Scientist: The target is a NUDIX hydrolase from Actinoplanes, with this sequence: MVSRRAGRVLLVDLAGRALLLHGGDPARPGMHWWFTPGGGLEAGESPTQAAARELFEETGLRVDPAELSASIRHEQAEFSYNGRAYVQTQDFFLFRVADWQVDTAGMDAEEQLTITEHRWWSAAEIEASDELIYPADLAALLRSQEP

The starting minibinder is: MKEKVKKQLEKIKEKNPELIEEYAKNPFKPIDFFFEELIKNGFSFTIEENEIVYEEIIKFFKKELRELKKKKKKQ

A model of the two together, with the target as the first chain:
């Protein structure tokens, strides 16, 4: 079991939709799910620094860590990836954009192989979907951030 | 192939009913367990078929969780 800390961004457009990435796990060929931009902390990073860095790598959007909200959700998640088991403590931060054209050029080689799509989802679409979307209560989280 | 998979998923659920609620908290382990149980019961899939099977497992869990919520609401 590997302990990891992560920062994630609930990136919300003017229509109230969240940007999600679609990816899989090399150890589970064919299994895919939707998730928020974000990832693990590097040495010396705060959660907002990790969230901002991952957001840029995954979407091309540059955000100063100070522009991210206070944590809107703090949780511990258990999962496996590429055959390793993790306990991840993570924080979600809100950032709003008018519109943004996702640019995936900053993804590393592993991400480009495993992250296959991106899409803006409304809370209603998340609730109606039969797809796996993480976290499981993302629609409720998104609704809680409506102005 | 979908019909045979669906029948086996029902059998796996009958032996492991607690996984329906566990799915709501953390979906990955229950999904993996169901996929592995299919393999143990003689199913074999191509990489492309894996995607369809995972989709069927996820649909199955979502349906079962809705049914469980309906039972709790009535009680």
């Amino acid at each position: 079991m590997v302990s990891r800390r992560a920062g994630r961004v609930l990136l919300v457009d003017l229509a109230g939709r969240a940007l999600l990435l679609h990816g899989g796990d090399p150890a589970r060929p064919g299994m895919h799910w939707w998730f928020t931009p974000g990832g693990g902390l590097e040495a010396g990073e705060s959660p907002t620094q990790a969230a901002a860095r991952e957001l840029f790598e995954e979407t091309g959007l540059r955000v100063d860590p100070a522009e991210l909200s206070a944590s809107i959700r703090h949780e511990q998640a258990e999962f496996s990836y590429n055959g390793r088991a993790y306990v991840q403590t993570q924080d979600f931060f809100l950032f709003r954009v008018a519109d943004w054209q996702v640019d995936t050029a900053g993804m590393d080689a592993e991400e480009q192989l495993t992250i296959t799509e991106h899409r803006w989802w409304s809370a209603a679409e998340i609730e109606a979907s039969d797809e796996l979307i993480y976290p499981a209560d993302l629609a409720a989280l998104l609704r809680s951030q409506e102005p | 192939m979908k019909e045979k998979v669906k029948k086996q998923l029902e059998k796996i659920k009958e032996k492991n009913p607690e996984l329906i609620e566990e799915y709501a908290k953390n979906p990955f382990k229950p999904i993996d367990f169901f996929f592995e149980e299919l393999i143990k019961n003689g199913f074999s899939f191509t990489i492309e078929e894996n995607e369809i099977v995972y989709e069927e497992i996820i649909k199955f869990f979502k349906k079962e969780l809705r049914e469980l919520k309906k039972k709790k609401k009535k009680q």

All structures and binding effects here are a model's predictions, with no measurements behind them.

What happens with Tyr54 to Ile, in the binder's fourth helix?

Colleague: That mutant ranks lower. Tyr54 rests against Gly30 and Met31 in a target loop, and with Ile there is no reliable binding pose. A short, branched side chain probably cannot cover the loop as a flat ring does.

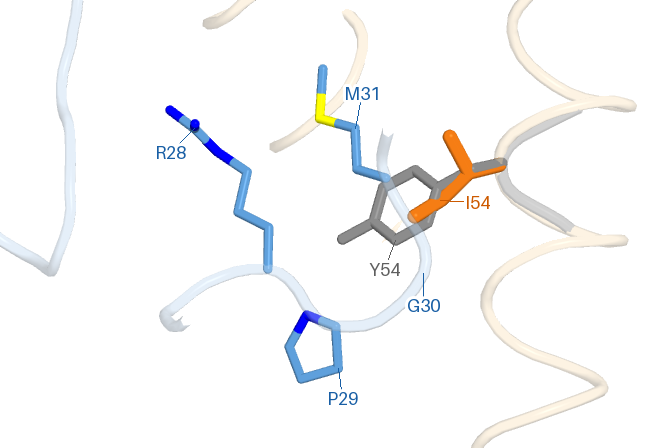
Tyr54 to Ile, overlaid on the earlier pose beside target Arg28 to Met31, with the old side chain gray, the new one orange and the target blue. In every panel, a dashed line is a polar contact in that particular model; the text counts only contacts that most of the models share.

Scientist: And Ala24 to Leu in the second helix, with Ile58 to Phe in the fourth?

Colleague: The pair comes out behind in the prediction. Ala24 grazes target Ala136 and Ile58 packs against target Leu132, but the mutant cannot be placed with confidence. Both replacements add bulk, so either might crowd the interface.

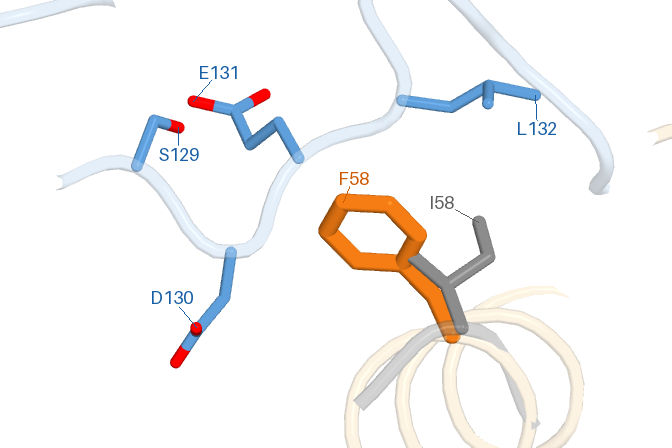
Ile58 to Phe, overlaid on the earlier pose near target Ser129 to Leu132.

Scientist: What about Leu65 to Lys, further along the fourth helix?

Colleague: The ranking is essentially unchanged, and the baseline keeps Leu. Neither side chain makes lasting contact with the target, which may be why the charge matters little.

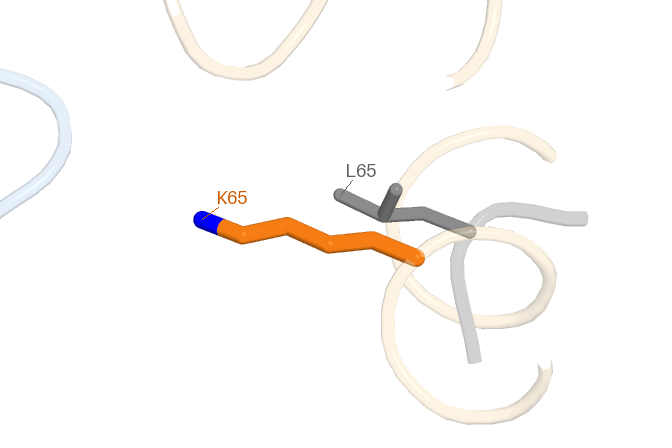
Leu65 to Lys, with no target residue close enough to show.

Scientist: How does Tyr54 to Trp fare?

Colleague: It ranks higher and becomes the baseline. Trp keeps the contacts with target Gly30 and Met31, reaches Arg28, and hydrogen bonds to the backbone of Pro29. Its broader ring and NH donor seem well suited to this loop. Elsewhere, binder Ile58 gains contact with target Glu131 and binder Arg66 forms a salt bridge with Asp130, while binder Asp32 stops packing against Arg28.

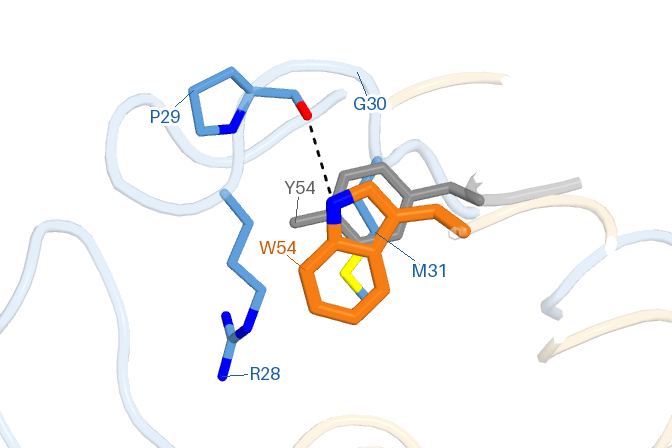
Tyr54 to Trp beside target Arg28, Pro29, Gly30 and Met31.

Scientist: What do Ile31 to Leu and Ile39 to Lys do, both in the third helix?

Colleague: Together they come out ahead in the prediction, and both are carried forward. Binder Ile31 touches only target Met31, whereas Leu also reaches Leu132, linking hydrophobic residues on two loops. Position 39 has no persistent target contact either way. The added packing is a plausible cause, but the two effects cannot be separated.

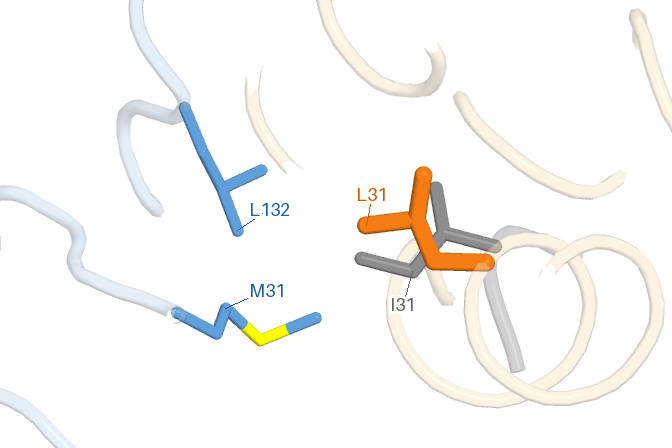
Ile31 to Leu with target Met31 and Leu132.

Scientist: How about Pro27 to Ala in the third helix, with Asn50 to Gln in the fourth?

Colleague: This mutant ranks far lower and has no dependable pose. In the baseline, Pro27 lies against target Leu132 and Tyr134, while Asn50 only brushes Pro29. Losing the proline's rigid ring looks the likelier cause, though this pair cannot establish that.

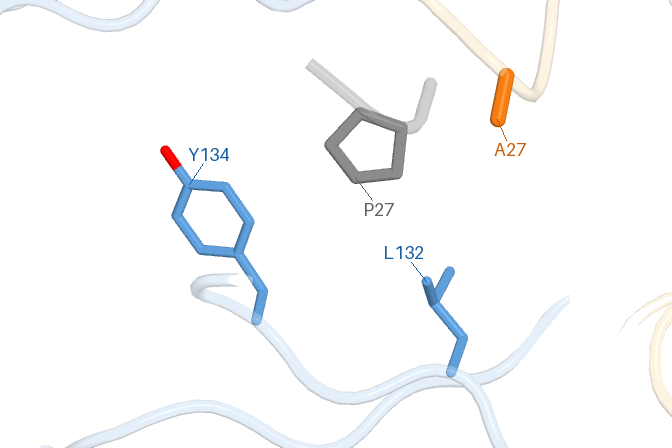
Pro27 to Ala, overlaid on the earlier pose by target Leu132 and Tyr134.

Scientist: Suppose we take Tyr23 to Trp in the second helix and Phe28 to Tyr in the third?

Colleague: They come out far behind in the prediction. Position 23 touches target Leu132 with either ring. Phe28 nestles among target Arg28, Met31, Trp33, Leu132 and Tyr134; Tyr keeps the first two, loses the rest and meets Phe79 instead. Binder Pro27 also loses Leu132. The hydroxyl may sit poorly in this largely nonpolar patch, though Trp23 could contribute.

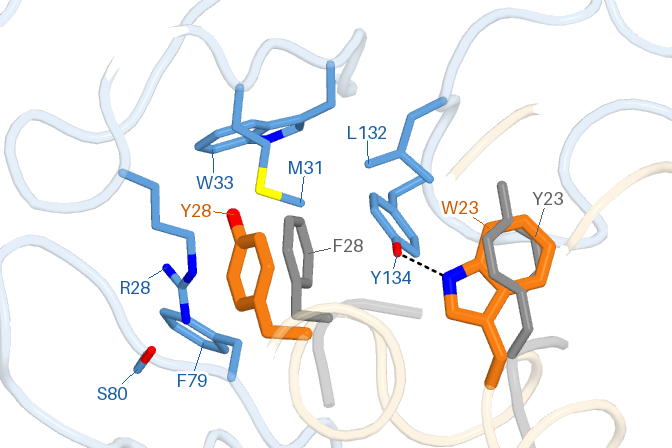
Phe28 to Tyr and Tyr23 to Trp, with target residues including Met31, Trp33, Phe79 and Leu132.

Scientist: And Gln8 to Glu in the first helix, plus Phe61 to Leu in the fourth?

Colleague: The mutant ranks higher, so both replacements join the baseline. Neither position steadily touches the target before or after, and binder Tyr23 no longer packs against Leu132. The contacts do not explain the gain.

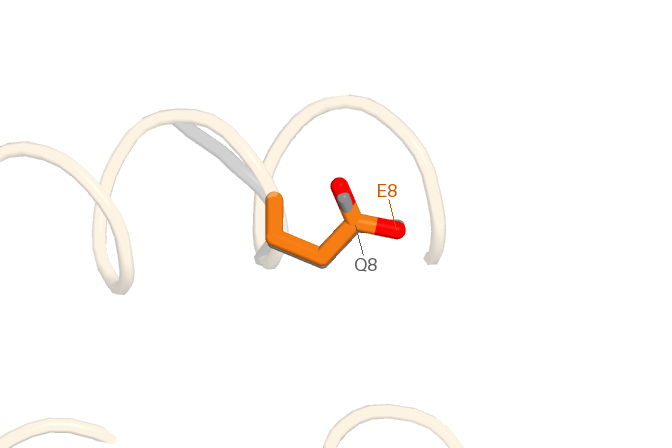
Gln8 to Glu, with no target residue near enough to draw.

Scientist: What comes of Asp32 to Leu in the third helix, with Lys62 to Tyr in the fourth?

Colleague: A much lower rank, with no trustworthy pose. Asp32 forms a salt bridge with target Arg28, which Leu cannot make. Lys62 lies against target Asp130 and hydrogen bonds to the backbones of Ser129 and Glu131, an acidic stretch that should suit its flexible, positive side chain better than Tyr. Either loss could be responsible.

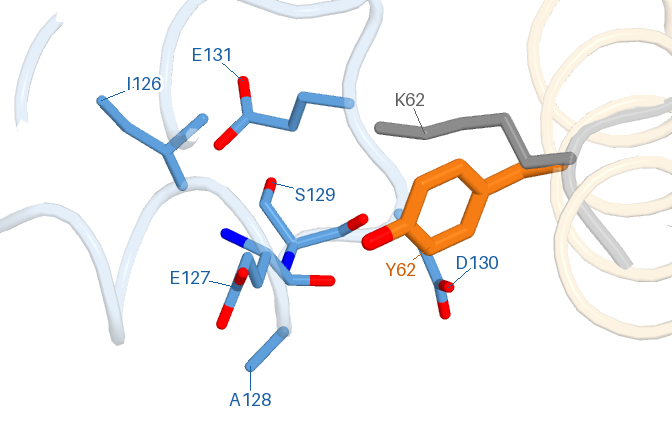
Lys62 to Tyr, overlaid on the earlier pose near target Ile126 to Glu131.

Scientist: What about Tyr23 to Leu with Pro27 to Thr?

Colleague: That pair falls far behind in the prediction, and its placement is uncertain. Tyr23 only skims target Leu132 and Ala136 in this baseline, whereas Pro27 packs against Leu132 and Tyr134. Suspicion again falls on replacing the proline, though it is not the only change.

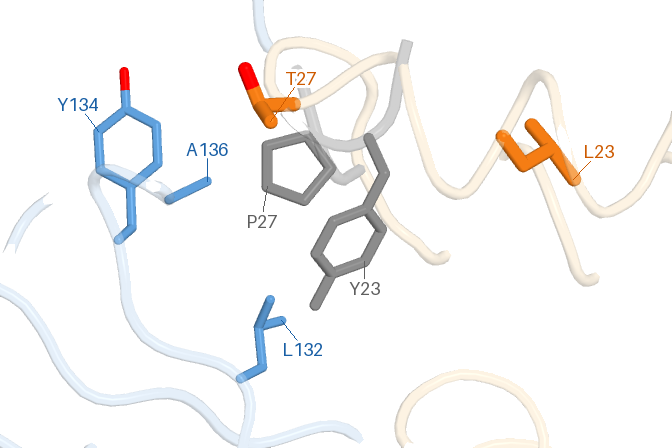
Pro27 to Thr and Tyr23 to Leu, overlaid on the earlier pose by target Leu132, Tyr134 and Ala136.

Scientist: And Phe28 to Tyr by itself?

Colleague: It ranks far lower. The ring again keeps target Arg28 and Met31 but trades Trp33 and Leu132 for Phe79. One added hydroxyl is therefore enough for a large predicted loss, perhaps because it is costly to bury and displaces the ring.

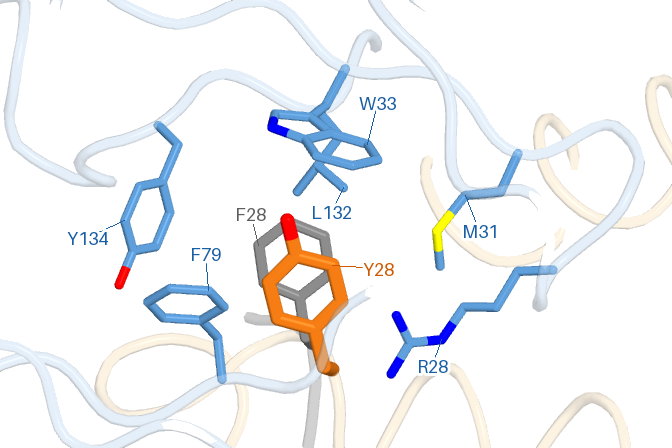
Phe28 to Tyr among target Arg28, Met31, Trp33, Phe79, Leu132 and Tyr134.

Scientist: How do Asp32 to Glu and, in the fourth helix, Glu51 to Arg compare?

Colleague: They come out behind the baseline in the prediction. Glu32 preserves the salt bridge to target Arg28 and adds packing against it, while Arg51 touches Gly30 just as Glu did. The contacts leave this unexplained, although reversing the charge at 51 might matter.

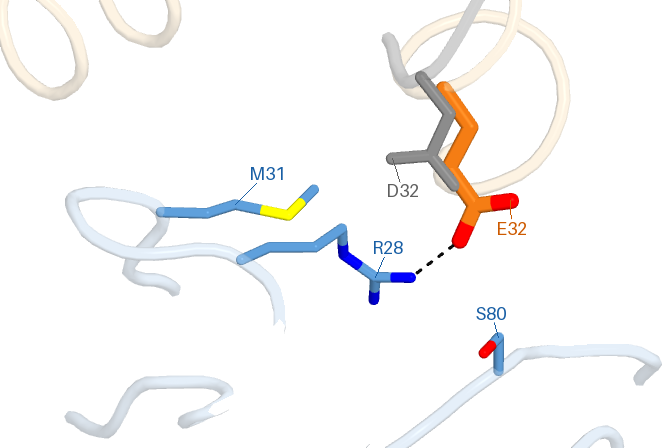
Asp32 to Glu near target Arg28, Met31 and Ser80.

Scientist: What does Pro27 to Ser do alone?

Colleague: It ranks much lower, with no convincing pose. Small, polar Ser offers neither proline's backbone restraint nor its nonpolar ring against target Leu132 and Tyr134. Losing those features could also account for the Ala and Thr mutants.

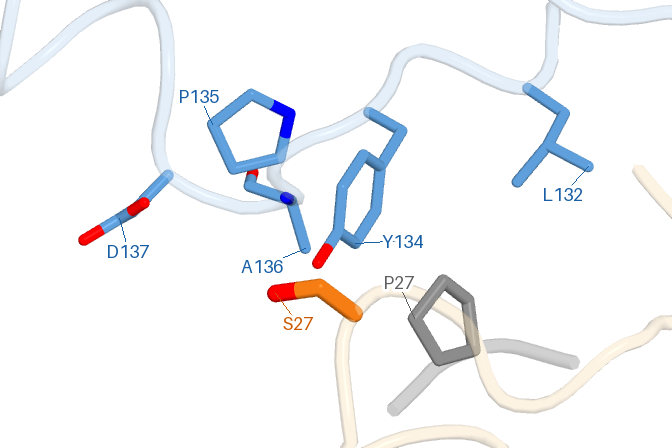
Pro27 to Ser, overlaid on the earlier pose near target Leu132 and Tyr134 to Asp137.

Scientist: And Glu51 to His?

Colleague: His comes out behind in the prediction. It hydrogen bonds to the backbone of target Gly30, where Glu simply packs against that residue, so a new hydrogen bond is no guarantee of improvement. Both His and Arg remove the negative charge, which may be useful here, though no salt bridge shows it.

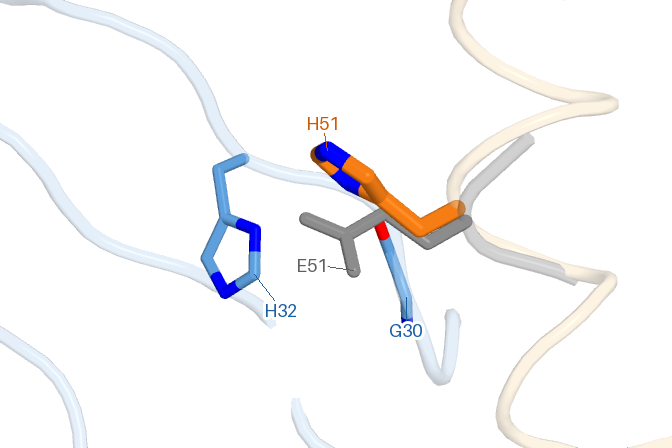
Glu51 to His beside target Gly30 and His32.

Scientist: What about Asn26 to Arg, in the loop before the third helix, with Phe28 to Asp?

Colleague: The combination ranks lower. Arg26 retains the hydrogen bond to the backbone of target Glu78, on a strand, and adds packing and a salt bridge there. Binder Lys62 also picks up packing against Glu131. But Asp28 gives up Arg28, Met31, Trp33 and Leu132, instead touching Phe79 and hydrogen bonding to the backbone of Ser80. The lost hydrophobic packing probably outweighs the additions; Arg26's own effect is unknown.

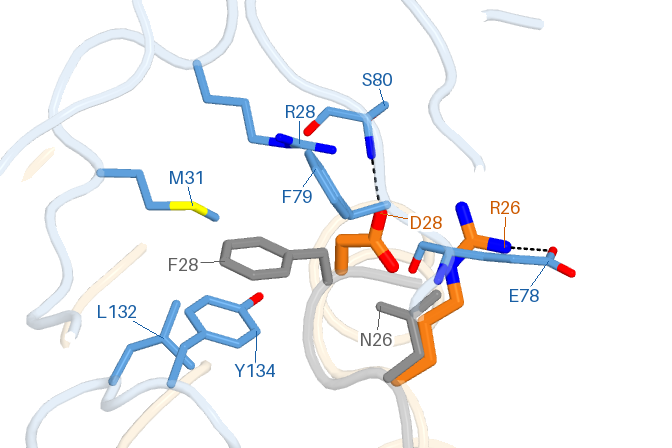
Phe28 to Asp and Asn26 to Arg, with target residues including Met31, Glu78, Phe79 and Ser80.

Scientist: And Asn50 to Asp with Trp54 to Ala?

Colleague: That mutant lands far behind in the prediction, without a credible pose. Asn50 makes only glancing contact with target Pro29, while Trp54 covers the loop from Arg28 to Met31. Ala can supply neither that surface nor the hydrogen bond, which fits the Ile result, though Asp50 may share the blame.

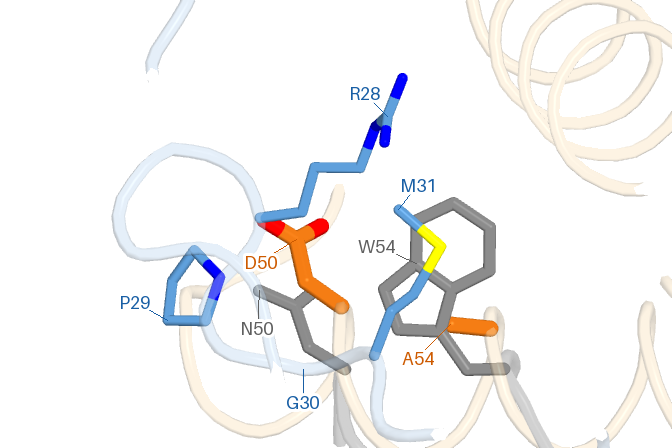
Trp54 to Ala and Asn50 to Asp, overlaid on the earlier pose by target Arg28 to Met31.

Scientist: Which design is best overall?

Colleague: The baseline carrying Gln8 to Glu, Ile31 to Leu, Ile39 to Lys, Tyr54 to Trp and Phe61 to Leu. It ranks far higher than the start, and its interface is predicted with confidence. Its sequence is: MKEKVKKELEKIKEKNPELIEEYAKNPFKPLDFFFEELKKNGFSFTIEENEIVWEEIIKFLKKELRELKKKKKKQ

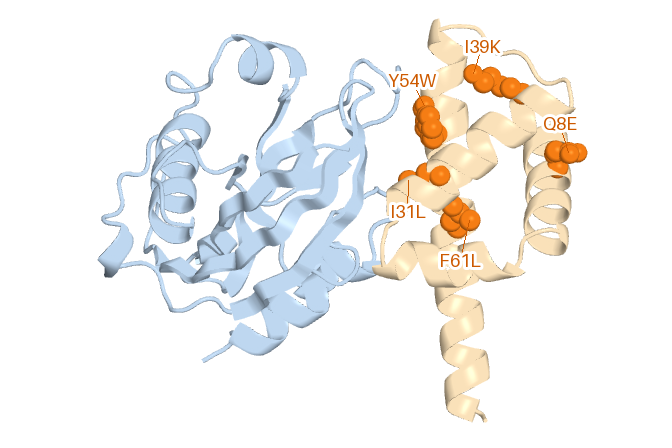
The final complex, with the target pale blue, the binder pale orange and side chains that differ from the start as orange spheres.

Scientist: So what does this target want from a binder?

Colleague: The predictions favor hydrophobic coverage of two target loops, around Met31 and Leu132. On the binder, that means rigid Pro27 against Leu132 and Tyr134, a nonpolar Phe28 ring reaching Trp33, and a large aromatic at 54, best as Trp with its hydrogen bond to Pro29. Aliphatic Leu31 and Ile58 complete the packing, though their support comes from paired replacements.

Around that core, the favored design keeps polar side chains: Asn26 at the backbone of target Glu78, Asp32 paired with Arg28, Glu51 against Gly30, and Lys59 and Lys62 along the acidic loop around Asp130. The predictions argue against replacing Pro27, adding polarity at 28, shrinking 54, or trading established packing for an extra hydrogen bond or salt bridge.